# Shaping a nanobody against a bacterial synthase

The target is 3-oxoacyl-(acyl-carrier-protein) synthase from Owenweeksia hongkongensis.

Target sequence: MTDLNVTSWSKITSVGIWQDGKPVLHFNEDKDASSKLKSAYKELGLSYPKFFKMDGLCKIGLLASELLLDSEVKEKYEDDEIALILSNNHSSLQSDADHVKQYTEGSASPAVFVYTLPNIVIGEICIRHKLLGESNFYIFEDFRSNQLLEQASLLMNTTPTKACLVGWLEYYENTFEAVFFLLEKEGANPATIQLLDTIKDTQY

Starting nanobody, numbered sequentially along the chain: EVKLVESGGGLVQPGGSLRLSCAASGSTFRFYIMGWYRQTPGKQRDLVADIPSYGEANYGDSVKGRFTISRDNTKNTVYLQMNSLKPEDTAVYYCYGWLGRNRDYWGQGTQVTVSS

Every structure and every effect on binding described here is computed, not measured.

## The CDR1 and CDR2 loops along the target's strand

The first design makes the mutation Y32F in the binder's CDR1, removing the hydroxyl from a tyrosine that rests against target V24. It ranks far lower than the starting sequence, which remains the reference, the best design so far. The variant cannot be placed reliably on the target, and the tyrosine's contacts do not explain why.

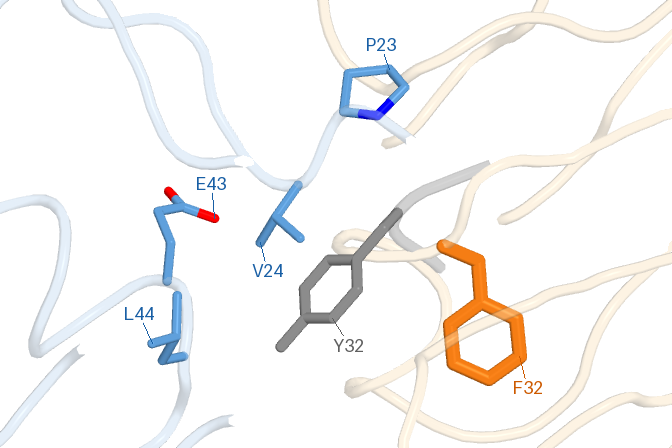
Y32F overlaid on the reference pose, with the old side chain gray, the new one orange, and target P23, V24, E43 and L44 blue. In every panel, a dashed line is a polar contact in that particular model; some don't hold up in repeat predictions, and the text doesn't count them.

In CDR2, Y54N replaces a tyrosine that lies against target L25 and makes a backbone hydrogen bond with target H26. The calculation favors this design, and it becomes the reference. The asparagine hydrogen bonds to the backbone of H26, suggesting that a small polar group suits this stretch of strand better than a bulky ring.

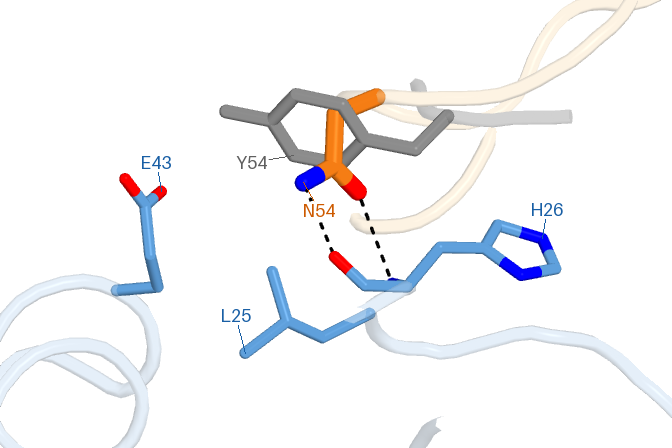
Y54N beside target L25, H26 and E43.

## CDR3 near target Q19 and the acidic patch

G100L puts a leucine in CDR3, where the glycine only grazes target Q19. This is predicted to diminish binding sharply, so glycine stays. No dependable pose emerges. Glycine allows backbone shapes that other residues resist, so the mutation may alter how the loop sits.

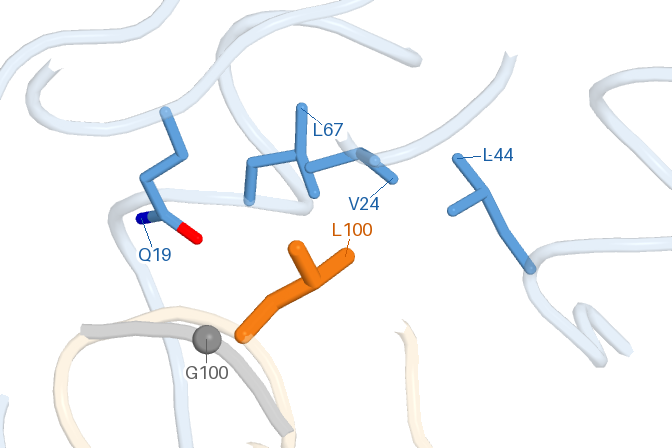
G100L overlaid on the reference pose, near target Q19, V24 and L67.

Next door, R101A trims an arginine that touches target S8 and D70, makes a backbone hydrogen bond with Q19, and forms salt bridges with D70 and E72. The design ranks far worse and is dropped. Its placement is uncertain, plausibly because alanine has neither the reach nor the charge to engage the acidic patch.

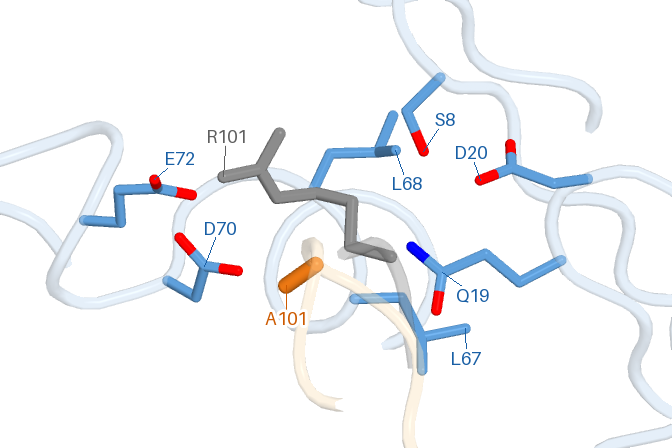
R101A overlaid on the reference pose, with target S8, Q19, D70 and E72.

R101N gives the same salt-bridging binder position a polar amide. It too is strongly disfavored by the calculation, and arginine is kept. Again there is no convincing pose, which suggests that polarity alone cannot replace a long, positively charged side chain.

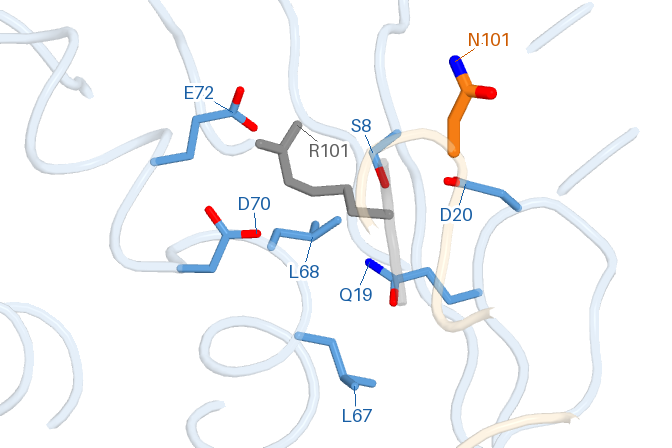
R101N overlaid on the reference pose, facing target S8, D70 and E72.

## CDR2 against target P23 and H26

The binder's P52 makes only glancing contact with target P23 and H26. With P52L, the design ranks higher and becomes the reference. Leucine settles against both residues, probably covering surface that proline hardly reaches. Nearby, binder E56 gains packing and a hydrogen bond with target H26, while binder N54 loses its bond to that residue's backbone.

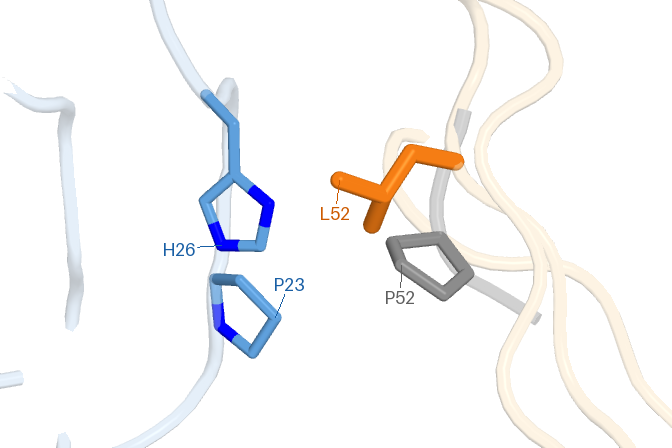
P52L alongside target P23 and H26.

L52H and W98D together replace that leucine and a CDR3 tryptophan lying across target Q19, K22 and V24. The pair ranks far lower and is discarded. No reliable complex is predicted. Trading hydrophobic packing for polar and charged groups is a likely cause, though the blame cannot be divided between the mutations.

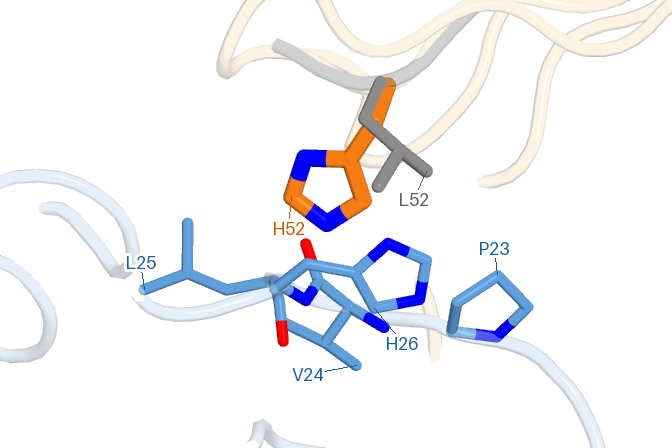
L52H overlaid on the reference pose, along target P23 to H26.

## The hydrophobic patch and its neighbors

Y32F is now made in a binder carrying N54 and L52, where the tyrosine touches target L67 as well as V24. This time the mutation is predicted to boost binding, and it joins the reference. Phenylalanine keeps both contacts and adds target E43, while binder R101 stops packing against target D70. A plain ring may suit this greasy patch, but the reversal shows that its value depends on the rest of the binder.

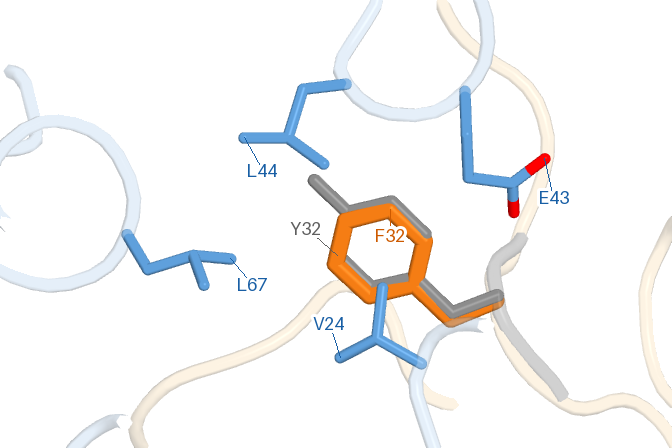
Y32F among target V24, E43, L44 and L67.

The next design combines F29L, at a CDR1 position now without a lasting target contact, and G100L, at the glycine that skims target Q19. It ranks worse, so neither is kept. Binder L100 reaches target V24 and L67, while binder F32 trades L67 for target L44 and binder R101 loses target V73. The new leucine may compete with F32 for the patch, though F29L could also contribute.

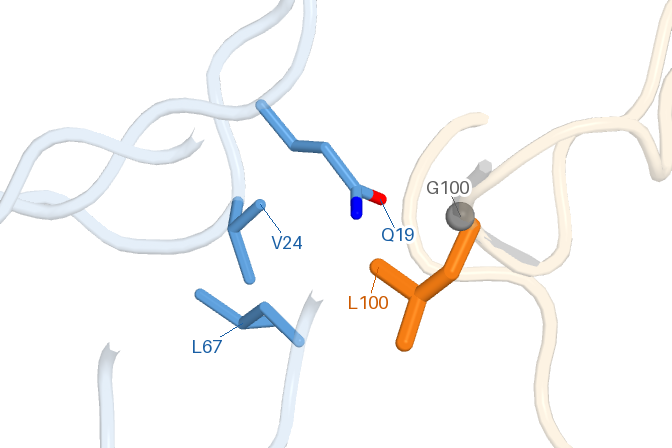
G100L near target Q19, V24 and L67.

R30P and Y96R change a CDR1 arginine that forms a salt bridge with target E43 and a CDR3 tyrosine that hydrogen bonds to target K22. The calculation strongly disfavors the pair, and the reference stands. The binder adopts a different pose, with P30 making no consistent contact and R96 bonding to target N189. Losing the salt bridge, constraining the loop or bringing a positive charge near K22 could each be responsible.

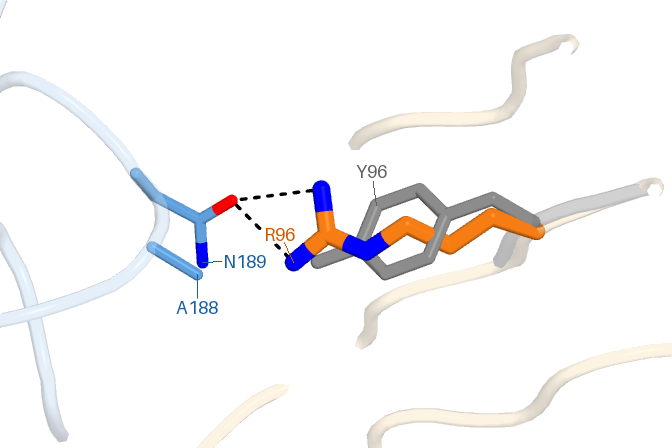
Y96R with target A188 and N189, the earlier binder overlaid on the new pose.

F32I and Y96Q replace the binder's ring against target V24, E43 and L67 and its hydrogen bond partner for target K22. This design ranks lower and is set aside. Isoleucine retains only V24, and glutamine finds no stable partner, perhaps because both are too short. Binder I33, L52 and S53 also lose contacts, which gains at R30, R101 and R103 apparently do not offset.

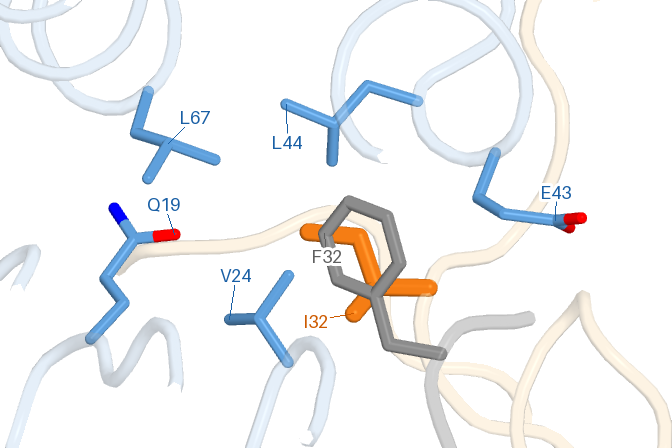
F32I with target V24, E43, L44 and L67.

Within CDR1, F29E puts an acid in place of the disengaged phenylalanine, and F32L swaps the ring touching target V24, E43 and L67 for leucine. Together they rank better, and both are carried forward. E29 hydrogen bonds to target S71, while L32 holds on to V24 and L67. Among other shifts, binder R30 exchanges its salt bridge with target E43 for a bond to that residue's backbone, and gains contact with target L44. A new polar contact alongside preserved hydrophobic packing may explain the gain, but neither mutation can be credited alone.

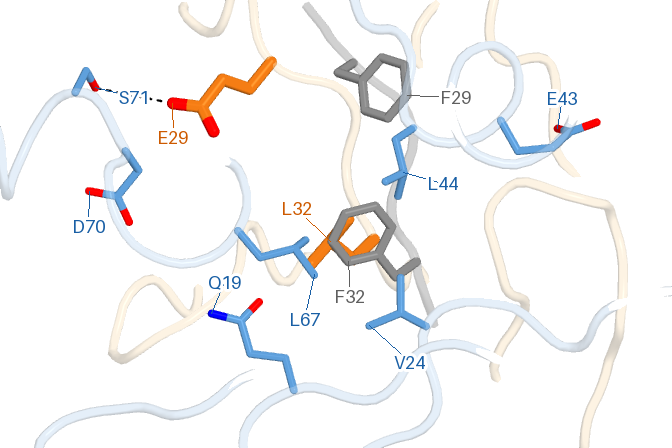
F29E and F32L with target V24, L67 and S71.

## CDR1 and CDR2 at the helix end and strand

Binder R30 now hydrogen bonds to the backbone of target K42 and E43, near the end of a helix, and leans on L44 and G45. Binder L52 covers target P23 and V24. Changing both with R30F and L52Q is predicted to diminish binding greatly, and the design is dropped. Phenylalanine keeps the packing but cannot donate arginine's hydrogen bonds, and glutamine touches only V24. Either loss could matter.

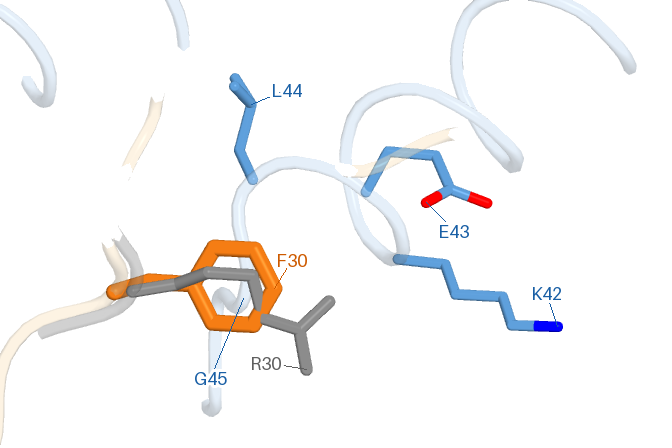
R30F beside target K42, E43, L44 and G45.

L52A alone shortens the binder side chain over target P23 and V24. It ranks far worse, so leucine stays. Alanine scarcely reaches V24, supporting the idea that this position needs enough bulk to meet the strand.

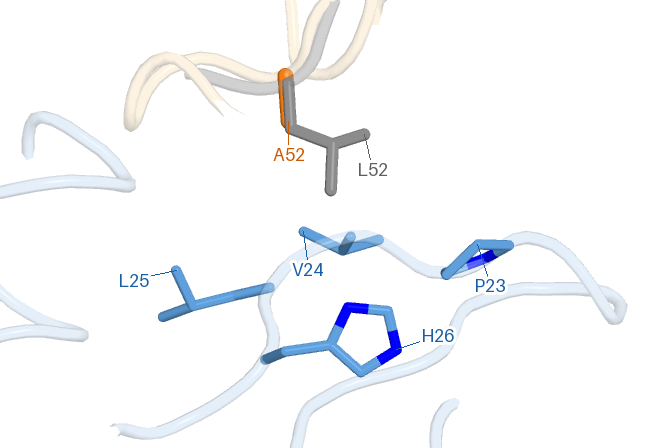
L52A along target P23, V24, L25 and H26.

L32K introduces a charge where the binder's leucine meets target V24 and L67. The ranking is essentially unchanged, and the reference keeps leucine. Lysine touches the same residues, probably through the hydrocarbon part of its side chain, although binder R30 loses contact with target L44.

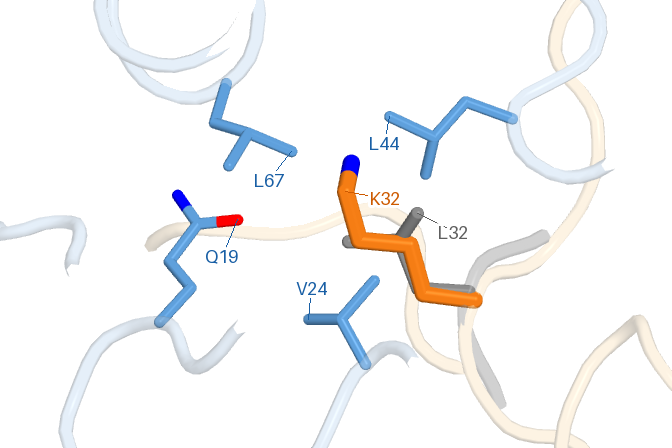
L32K among target Q19, V24, L44 and L67.

## Around target E72, K42 and H26

In CDR3, N102H replaces an asparagine that only brushes target E72. The design ranks about level with the reference and is not adopted. Histidine does hydrogen bond to E72, but such a bond may be worth little more than the bonds to water it replaces.

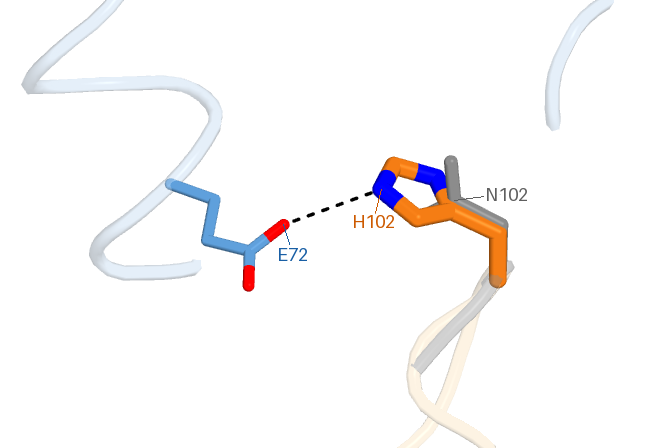
N102H next to target E72.

R30F is next paired with L52Y, changing the binder's arginine at the target K42 and E43 backbone and its leucine on target P23 and V24. The combination is heavily disfavored by the calculation and is left behind. Tyrosine spans target P23, V24 and H26, but F30 again lacks the hydrogen bonds, and binder L32 and I33 lose target L67 and K22, respectively. Suspicion falls on R30F, although it is never tested alone.

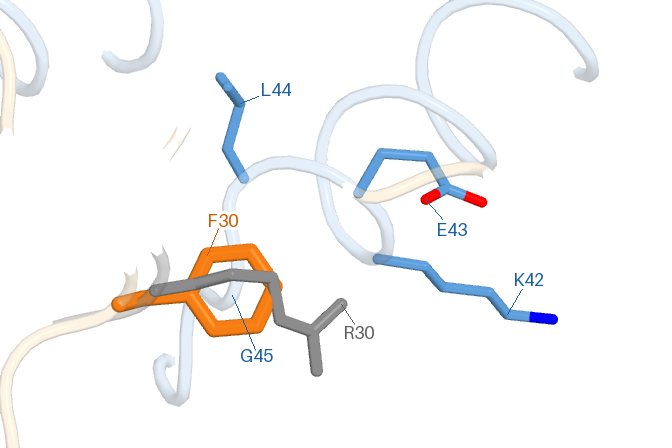
R30F with target residues K42 to G45.

E56R reverses the charge of a CDR2 glutamate that touches and hydrogen bonds to target H26, while G100A adds a methyl group to the CDR3 glycine near target Q19. The design ranks much lower, leaving the reference in place. Arginine still touches H26 but loses the bond, and alanine remains at the fringe of Q19. Binder W98 and R101 gain contacts as R30, L32 and R103 lose some. The missing bond or a less flexible CDR3 could account for the drop.

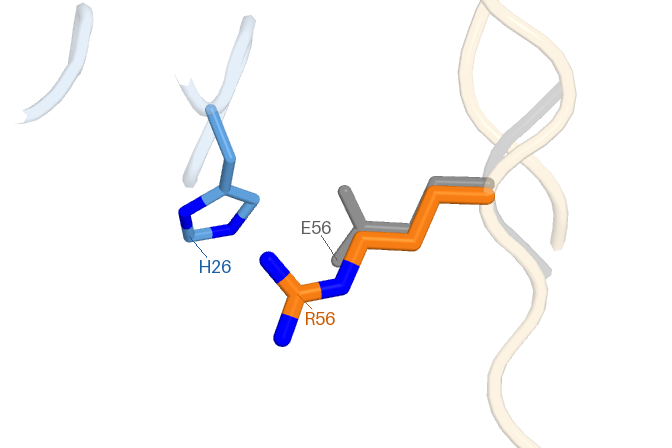
E56R beside target H26.

## The interface as a whole

The best design overall carries F29E, Y32L, P52L and Y54N. It ranks far better than the start, and its interface is predicted with confidence.

Final sequence: EVKLVESGGGLVQPGGSLRLSCAASGSTERFLIMGWYRQTPGKQRDLVADILSNGEANYGDSVKGRFTISRDNTKNTVYLQMNSLKPEDTAVYYCYGWLGRNRDYWGQGTQVTVSS

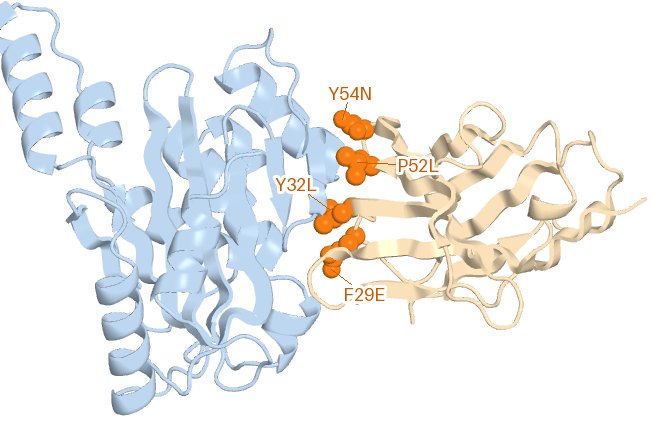
The final complex, with the target pale blue, the binder pale orange, and the side chains from F29E, Y32L, P52L and Y54N as orange spheres.

The predictions favor a binder that covers the target's hydrophobic surface and surrounds it with polar contacts. Binder position 52 does best with leucine against target P23 and V24. Position 32 appears to need enough hydrocarbon to reach both target V24 and L67, which leucine, phenylalanine and even lysine can supply in a suitable background.

Around that core, the clearest preference is for arginine at binder position 101, facing target D70 and E72, with R103 also pairing with D70. Asparagine is favored over tyrosine at binder position 54. Less directly, paired mutations support binder R30 at the target's helix end, E29 at target S71, E56 at target H26, Y96 and W98 around target K22, and glycine at binder position 100.

The calculations argue against short, neutral side chains at 101, alanine at 52, and combinations that strip away the hydrogen bonds of R30, E56 or Y96. An added contact does not guarantee a higher rank, and a mutation's predicted effect can reverse once other positions change.